The target is a winged helix-turn-helix domain-containing protein from the DPANN group: MVDSTNKRTVDSSKKSTFDSTNKSTVVRKKEKLKKDIVKEIEHSQTPLSTSDLSTKLEKAWHTIDRACLMLQIDGEIDGFKVGKMNLWRMK

The starting design was a 93-residue helical minibinder: QSVFEEYLKLLDYFAKKYPKLKGLFSELKEEEKEDFERLKNLKSDRRIIIYFSYDIIDLIKEGTDISDEEYNKIKKEYMKKYKKFLKKEFKNQ

In silico complex, binder last:
């Protein structure tokens, strides 16, 4: 009973199906964005601004900046300001 | 704070008006609440809290079974209400 293999299997199938229709869409896009941001930063020789990432990924400035803030909170990237620019680099 | 609460009301408005969007907007609302809790203590531009929704218009198309006509109608209404609320709260002109 504690080891409910059938429930886990069903939940996995249901979660996968449900995610493809409603629930996973928001989470999937958020995770994809974060992945894309880290990839761009990893391949850059210099820190990238929110504007640089916005242009490269074709996402709104605030969408990028928010994702970068979340990545920084999670310890994946470091952020700092130069003038009015928010710059991001690998930790 | 009151800006974020008005944003959640906007999401609730669309979930109520368009039942096909209820699931998507319920998920979005919970994700936005989680992000807000993590961001609210940062000394950041408050617009960051609520600007994610530009991408969410595209989510409506992907996450629901609605016609292109319905999508465009909802998109126009959402963008109109959202821009109006942004102007009201973030006047830097």
């Amino acid at each position: 009973m504690v080891d409910s293999t059938n429930k886990r299997t069903v939940d996995s199938s249901k979660k996968s199906t449900f995610d493809s229709t409603n629930k996973s869409t928001v989470v999937r896009k958020k995770e994809k964005l974060k992945k894309d941001i880290v990839k761009e930063i990893e391949h850059s020789q210099t820190p990238l601004s929110t504007s640089d990432l916005s242009t490269k990924l074709e996402k709104a400035w605030h969408t990028i900046d928010r994702a970068c803030l979340m990545l920084q909170i999670d310890g994946e990237i470091d952020g700092f300001k130069v003038g009015k620019m928010n710059l991001w680099r690998m930790k | 704070q009151s800006v974020f609460e008005e944003y959640l009301k906007l999401l609730d408005y669309f979930a109520k008006k368009y039942p096909k969007l209820k699931g998507l907007f319920s998920e979005l609302k919970e994700e936005e609440k989680e992000d807000f809790e993590r961001l609210k203590n940062l000394k950041s531009d408050r617009r960051i809290i609520i600007y994610f929704s530009y991408d969410i218009i595209d989510l409506i198309k992907e996450g629901t079974d609605i016609s292109d006509e319905e999508y465009n109608k909802i998109k126009k209404e959402y963008m109109k209400k959202y821009k109006k609320f942004l102007k009201k709260e973030f006047k830097n002109q």

The site consisted mainly of two helical stretches of the target, one bearing Val26, Lys29 and Lys30, the other His62, Arg66, Leu69, Met70 and Ile73. It mixed positive charges with exposed hydrophobic side chains, and the binder met it with its second and third helices. All structures and outcomes here were computed, so the verdicts reflect predicted interfaces and no affinity was measured. Every substitution was made in the binder, and each trial was compared with the template, meaning the best design up to that point.

Trial 1 made Tyr51Met/Phe52Tyr/Leu59Lys in the third helix. Tyr51 had rested against the target's His62, Phe52 against Lys30 and Arg66, and Leu59 against Val26 and Lys29. The variant scored far below the template. It could not be placed reliably on the target, so there were no new contacts to interpret. A lysine near the target's Lys29 may have been repelled, but any of the three changes could have been responsible.

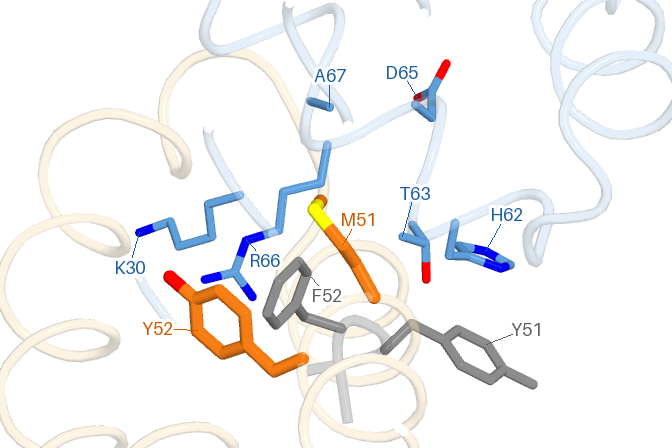
Tyr51Met/Phe52Tyr is laid onto the earlier pose near target Lys30, His62 and Arg66, with old side chains gray, new ones orange and target residues blue. Only one of the repeated predictions is pictured each time, with dashes for its possible hydrogen bonds; the description keeps to bonds found in a majority of the models.

Trial 2 moved to the second helix with Glu27Tyr/Glu31Gln/Glu32Ser. Glu27 and Glu31 had both touched the target's Val26, while Glu31 formed a salt bridge with Lys30 and Glu32 with Arg66. The modelled interaction got weaker. The pose shifted, and Tyr27 lay against the target's Phe18, Lys23 and Val26, but Gln31 only grazed Lys30 and Ser32 had no lasting partner. The aromatic contact apparently did not make up for what was lost, including the binder's Asp35 bridge to Lys30.

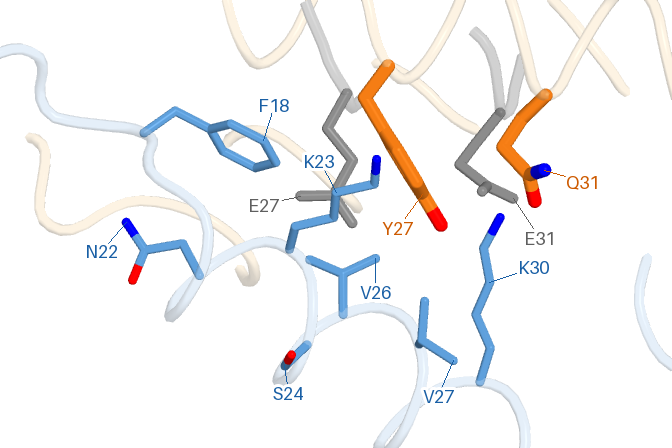
Glu27Tyr/Glu31Gln is shown with target Phe18, Lys23, Val26 and Lys30.

Trial 3 was Glu27Ser alone, shortening a side chain that leaned on the target's Val26. It was predicted to be harmless. Serine hardly reached Val26, and the binder's Tyr51 picked up contacts with Asp65 and Arg66. The glutamate seemed to contribute little, but the template stayed as it was.

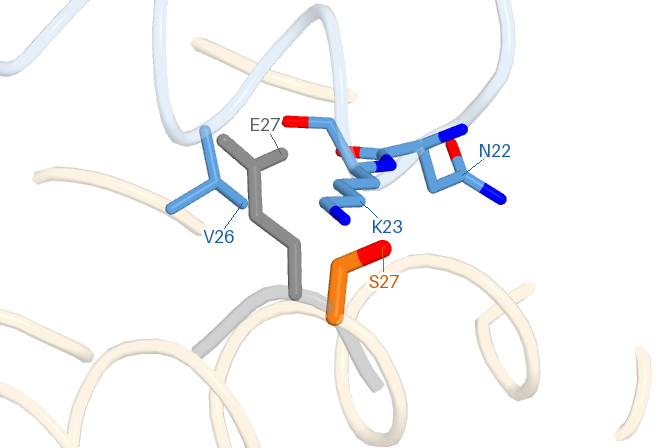
Glu27Ser appears near target Asn22, Lys23 and Val26, with the old binder laid onto the new pose.

In trial 4, Glu31Val replaced the glutamate that lay on the target's Val26 and Val27 and paired with Lys30. This design was predicted to bind better and became the template. Val31 sat against Val26 and Lys30, and in a shifted pose the binder's Tyr51 hydrogen-bonded to Asp65 while its Lys43 reached Leu69. A compact hydrophobic group probably suited Val26 and the hydrocarbon stem of Lys30 well enough to outweigh the lost salt bridge.

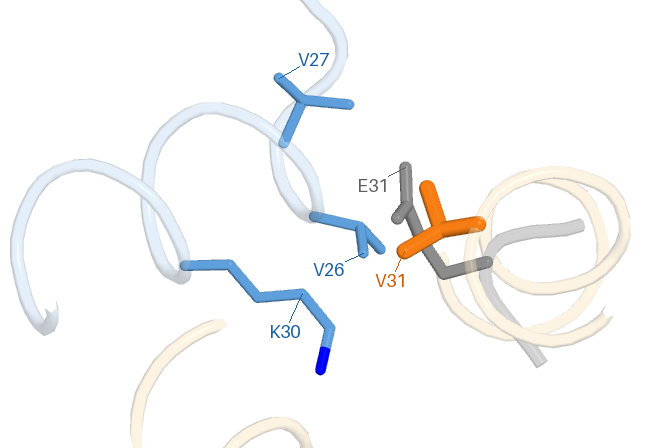
Glu31Val is shown beside target Val26, Val27 and Lys30, with the old binder laid onto the new pose.

Trial 5 combined Arg38Ile/Asp58Glu/Glu62Asp. Arg38 had covered the target's Met70 and Ile73 and paired with Asp74, Asp58 had hydrogen-bonded to Thr63 and the Ala60 backbone, and Glu62 had paired with Lys59. The result scored below the template. Ile38 kept the hydrophobic contacts, but the pose moved, Glu58 found no stable partner and Asp62 only brushed the target's Lys29. Losing those polar links was a plausible cause, though it could not be pinned on one substitution.

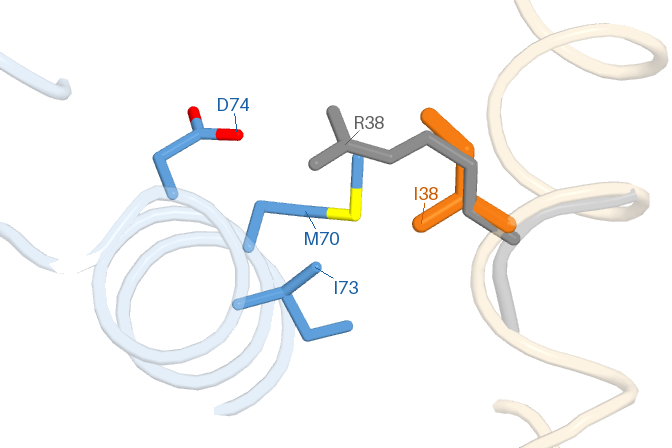
Arg38Ile is drawn with target Met70, Ile73 and Asp74.

Trial 6 introduced Glu32Leu/Tyr51Arg/Asn72Asp. Glu32 had paired with the target's Arg66, and Tyr51 had spanned His62, Asp65, Arg66 and Leu69; Asn72 lay away from the interface. Predicted binding was worse. Arg51 made a salt bridge with Asp65 but lost Leu69, Leu32 scarcely met Arg66, and the binder's Asp55 and Asp58 lost links to Lys30 and Thr63, respectively. Arginine may have been a poor replacement for a flat ring so close to the target's own Arg66.

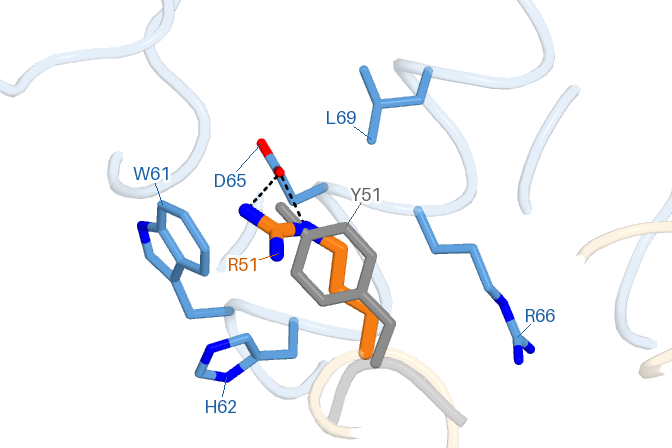
Tyr51Arg is shown among target His62, Asp65, Arg66 and Leu69.

Trial 7 made Leu42Tyr/Asp58Glu/Gly63Leu. Leu42 had touched the target's Ile73, Asp58 had held Ala60 and Thr63, and Gly63 had made no regular contact. The modelled interaction got stronger, and all three substitutions entered the template. Tyr42 stayed on Ile73, Glu58 this time preserved the hydrogen bonds, and Leu63 settled against the target's Thr25, Val26 and Lys29. Filling the space beside a glycine was an appealing explanation, especially since leucine also favors a helix, but it was not tested separately.

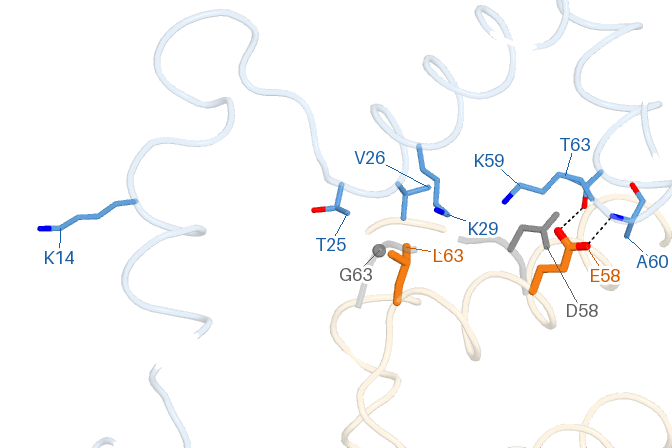
Asp58Glu/Gly63Leu is shown with target Thr25, Val26, Lys29, Ala60 and Thr63.

Trial 8 tried Tyr42Lys/Glu62Ile, where Tyr42 lay on the target's Ile73 and Glu62 bridged Lys29 and Lys59. The pair was predicted to be harmful. Lys42 still met Ile73, whereas Ile62 made only a glancing contact with Lys29. Removing an acid from between two lysines was the likelier cost, although the lost ring could also have mattered.

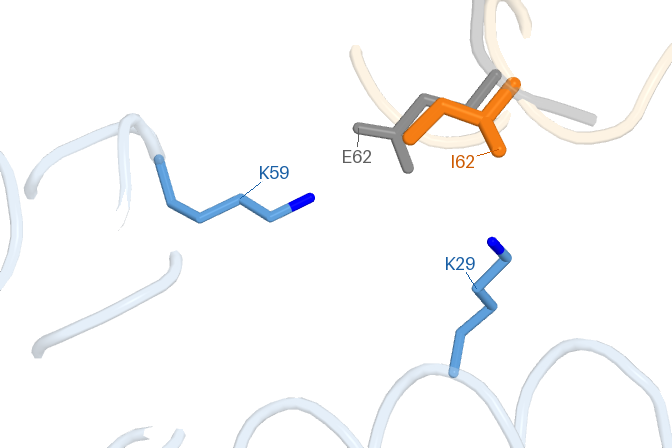
Glu62Ile is drawn near target Lys29 and Lys59.

In trial 9, Ile50Tyr enlarged a third-helix residue that rested on the target's His62. The design fell far below the template. Tyr50 hardly touched the histidine, and added contacts from the binder's Glu32 and Asp35 to Arg66 did not compensate. The ring may not have fitted where the branched isoleucine did.

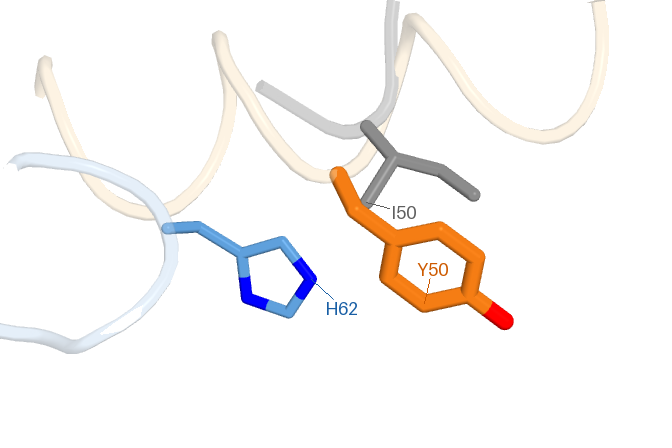
Ile50Tyr is shown next to target His62.

Trial 10, Phe52Tyr, added a hydroxyl to the ring lying against the target's Arg66. The modelled interaction became much weaker. Tyr52 still touched Arg66, so the contacts did not explain the drop. One possibility was that the position was too enclosed to accommodate a polar group.

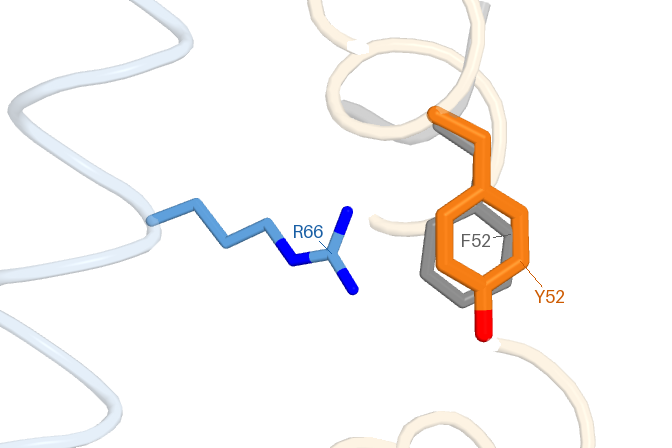
Phe52Tyr is shown next to target Arg66.

Trial 11 was Tyr54Asn, at another third-helix residue resting on the target's His62. It was predicted to bind far worse. Asn54 left the histidine and only skimmed Ala60 and Thr63, the pose shifted, and the binder's Tyr51 lost its hydrogen bond to Asp65. The large ring had probably helped seat this helix on the target.

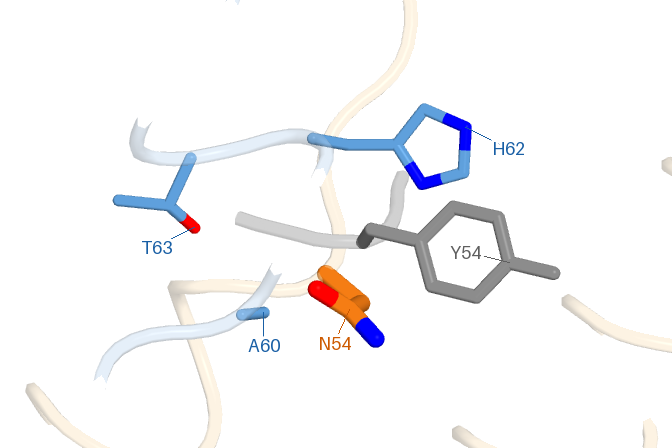
Tyr54Asn is drawn with target Ala60, His62 and Thr63.

Trial 12 combined Lys9Glu/Tyr42Phe/Ile56Asp. Of the old residues, only Tyr42 made steady contact with the target, at Ile73. The variant scored far below the template. Phe42 kept Ile73 and added Gln72, while Glu9 and Asp56 stayed off the target, leaving no obvious cause at the interface. An aspartate in place of Ile56 may have disrupted the binder's own hydrophobic core.

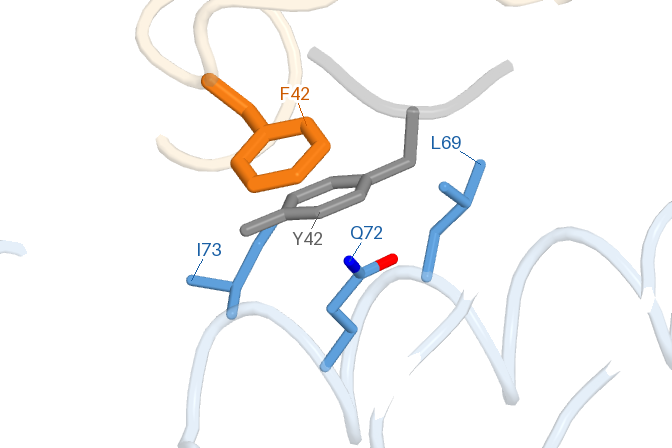
Tyr42Phe appears near target Leu69, Gln72 and Ile73, with the old binder laid onto the new pose.

Trial 13 made Lys20Asn/Asp35Glu/Glu58Asp. Lys20 had no target partner, Asp35 had paired with the target's Arg66 and touched Met70, and Glu58 had hydrogen-bonded to Ala60 and Thr63. Together they were predicted to be very harmful. Glu35 kept its contacts and added a bridge to Lys30, but Asp58 lost the hydrogen bonds. Aspartate had made those bonds in an earlier template, so the length needed at 58 probably depended on the pose, and the other substitutions may have shared the blame.

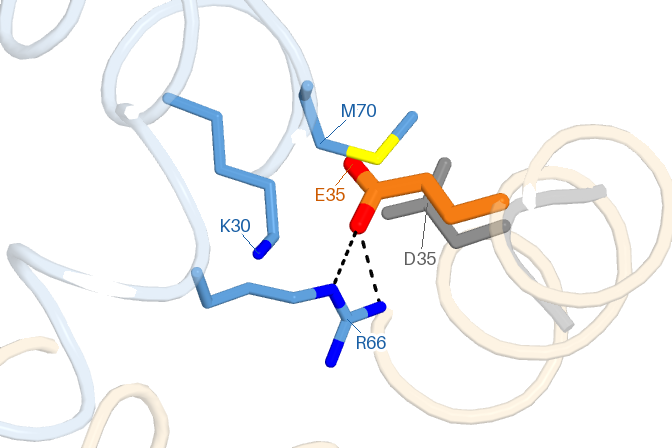
Asp35Glu is shown with target Lys30, Arg66 and Met70.

In trial 14, Phe52Asn put a small amide in place of the ring against the target's Arg66. Predicted binding was much worse. Asn52 did hydrogen-bond to Arg66, evidently to little benefit. Taken with the tyrosine result, this suggested that the position needed a fully nonpolar side chain, perhaps to support the binder's own packing.

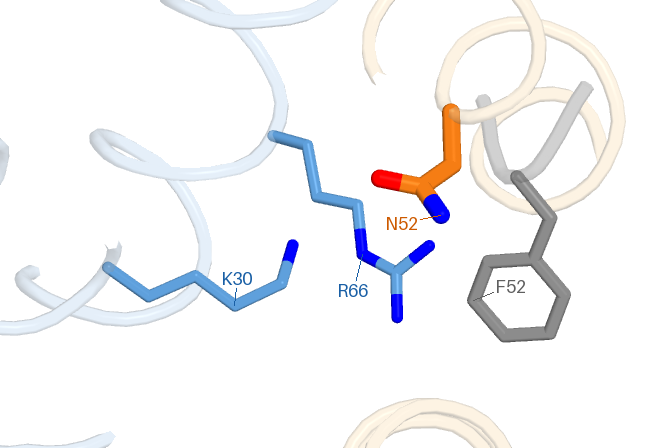
Phe52Asn is drawn with target Lys30 and Arg66.

Trial 15 paired Glu27Ala/Arg38Ile in the second helix. Glu27 had touched the target's Ser24 and hydrogen-bonded to the Val26 backbone, while Arg38 had lain on Met70 and paired with Asp74. The design scored above the template and replaced it. Ala27 tucked against the target's Asn22 and Lys23, Ile38 covered Met70 and Ile73, and the binder's Glu34 and Asp35 gained bridges to Lys23 and Lys30, respectively. Alanine may have allowed a closer approach while isoleucine matched the hydrophobic patch. Arg38Ile had also been part of trial 5, a reminder that a combination's result says little about each member.

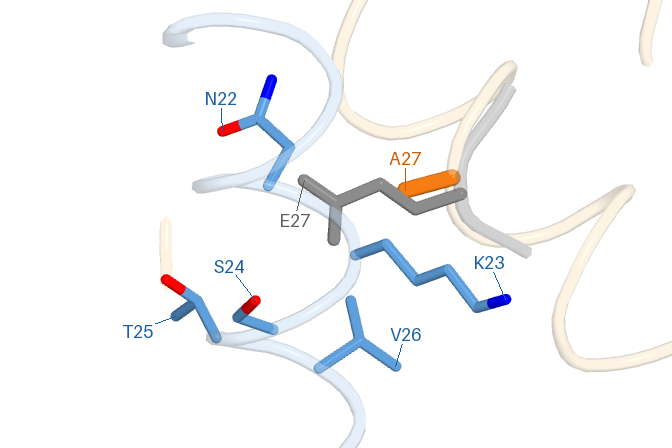
Glu27Ala is shown with target Asn22, Lys23, Ser24 and Val26.

Trial 16 introduced Leu24Gln/Leu28Gln/Tyr51Trp. Both leucines had only brushed the target's Val26, whereas Tyr51 lay on His62, Asp65 and Arg66 and hydrogen-bonded to Asp65. The modelled interaction got far weaker. The glutamines remained marginal, and Trp51 reached Leu69 but lost Asp65. The binder's Ile50 also left His62, and its Glu58 lost its hydrogen bonds. The bulkier ring may have unsettled this region, or the glutamines may have loosened the binder's fold.

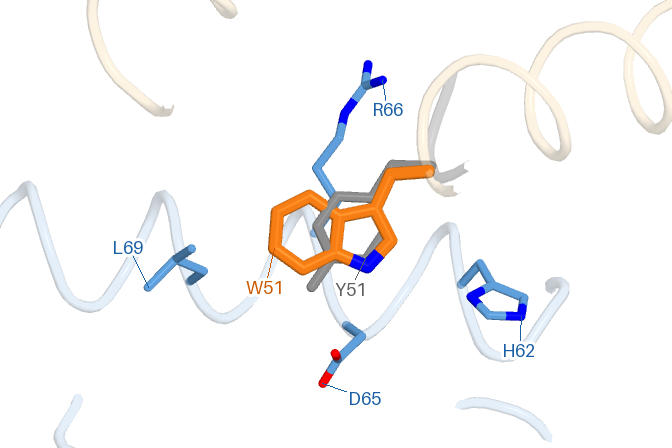
Tyr51Trp is drawn among target His62, Asp65, Arg66 and Leu69.

Trial 17 was Lys84Ile, at a fourth-helix position with no steady target contact. It scored about level with the template and was not kept. Ile84 made no contact either, as would be expected away from the interface.

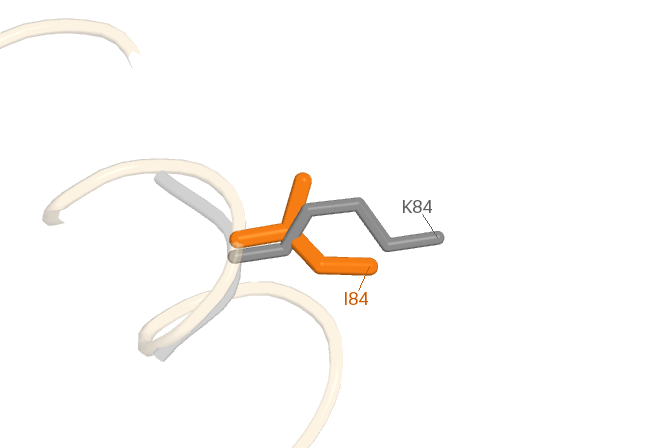
Lys84Ile is shown with no target residue close enough to be drawn.

Trial 18 made Lys16Asn/Ala27Glu. Lys16 had been clear of the target, and Ala27 had sat against its Asn22 and Lys23. This variant was predicted to bind worse. Glu27 returned to Ser24 and Val26, backbone hydrogen bond included, while the binder's Asp35 lost its bridge to Lys30. That supported a preference for alanine in this template, although Asn16, still off the target, could have affected the fold.

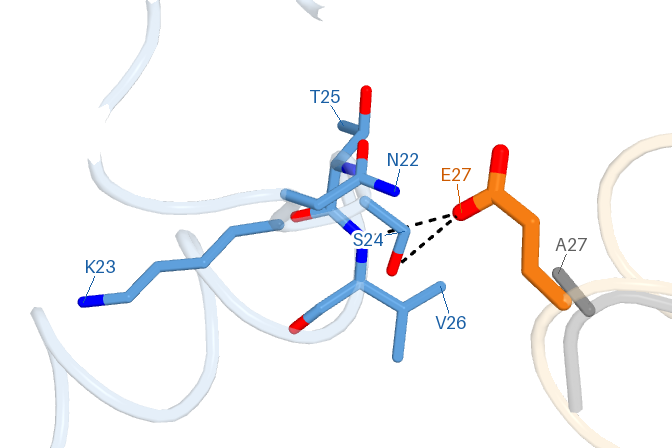
Ala27Glu is shown with target Asn22, Lys23, Ser24 and Val26.

In trial 19, Glu34Ile removed a second-helix acid paired with the target's Lys23. The change was predicted to be harmless, and the template was retained. Ile34 had little contact with Lys23, and the binder's Asp35 bridge to Lys30 also disappeared. Both bridges therefore looked dispensable, perhaps because exposure to water left them little to contribute.

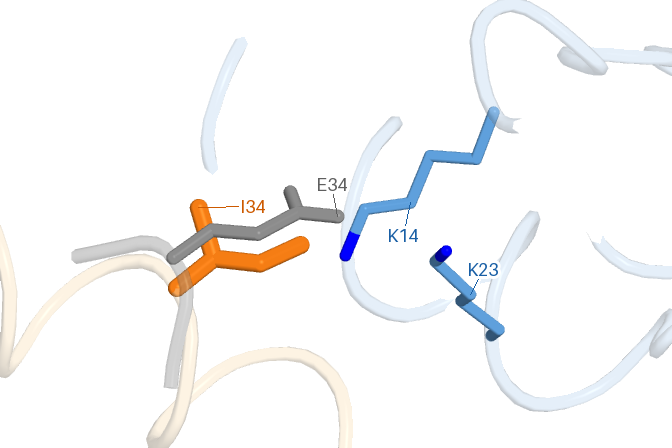
Glu34Ile is drawn near target Lys14 and Lys23.

The best design came from trial 15 and carried Glu27Ala/Glu31Val/Arg38Ile/Leu42Tyr/Asp58Glu/Gly63Leu. It scored far above the starting design, with a confidently predicted interface: QSVFEEYLKLLDYFAKKYPKLKGLFSALKEVEKEDFEILKNYKSDRRIIIYFSYDIIELIKELTDISDEEYNKIKKEYMKKYKKFLKKEFKNQ

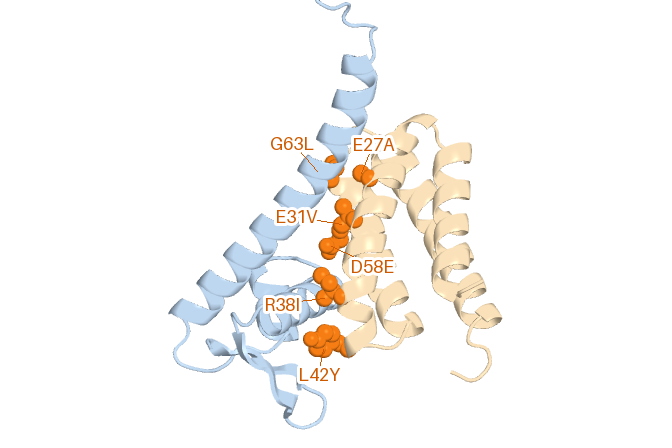
The whole final complex is shown with the target pale blue, the binder pale orange and side chains that differ from the start as orange spheres.

Overall, the predictions favored hydrophobic cover on two parts of this target. The binder's Val31 and Leu63 lay on the stretch from the target's Thr25 to Lys30, with a small Ala27 beside them, while its Ile38, Leu39 and Tyr42 covered the patch formed by Leu69, Met70 and Ile73. Among the retained substitutions, only Glu31Val was shown to help on its own.

The third helix was the least tolerant region. The models preferred isoleucine at 50 and tyrosine at 54 against the target's His62, and phenylalanine at 52, even though that ring was not among the final steady contacts. Tyrosine at 51, bonded to the target's Asp65, also appeared favored, though its replacements were only tried in combinations. Acids supplied the main polar links: the binder's Asp55 to Lys30 and Arg66, Glu58 to Ala60 and Thr63, and Glu62 to Lys29 and Lys59.

The predictions argued against a bulky ring at 50, a polar group at 52 or a small amide at 54, and more tentatively against shortening the acids at 58 and 62 or placing a charge at 56. They gave little reason to chase every salt bridge, since those made by the binder's Glu31 and Glu34 could be given up without a predicted penalty.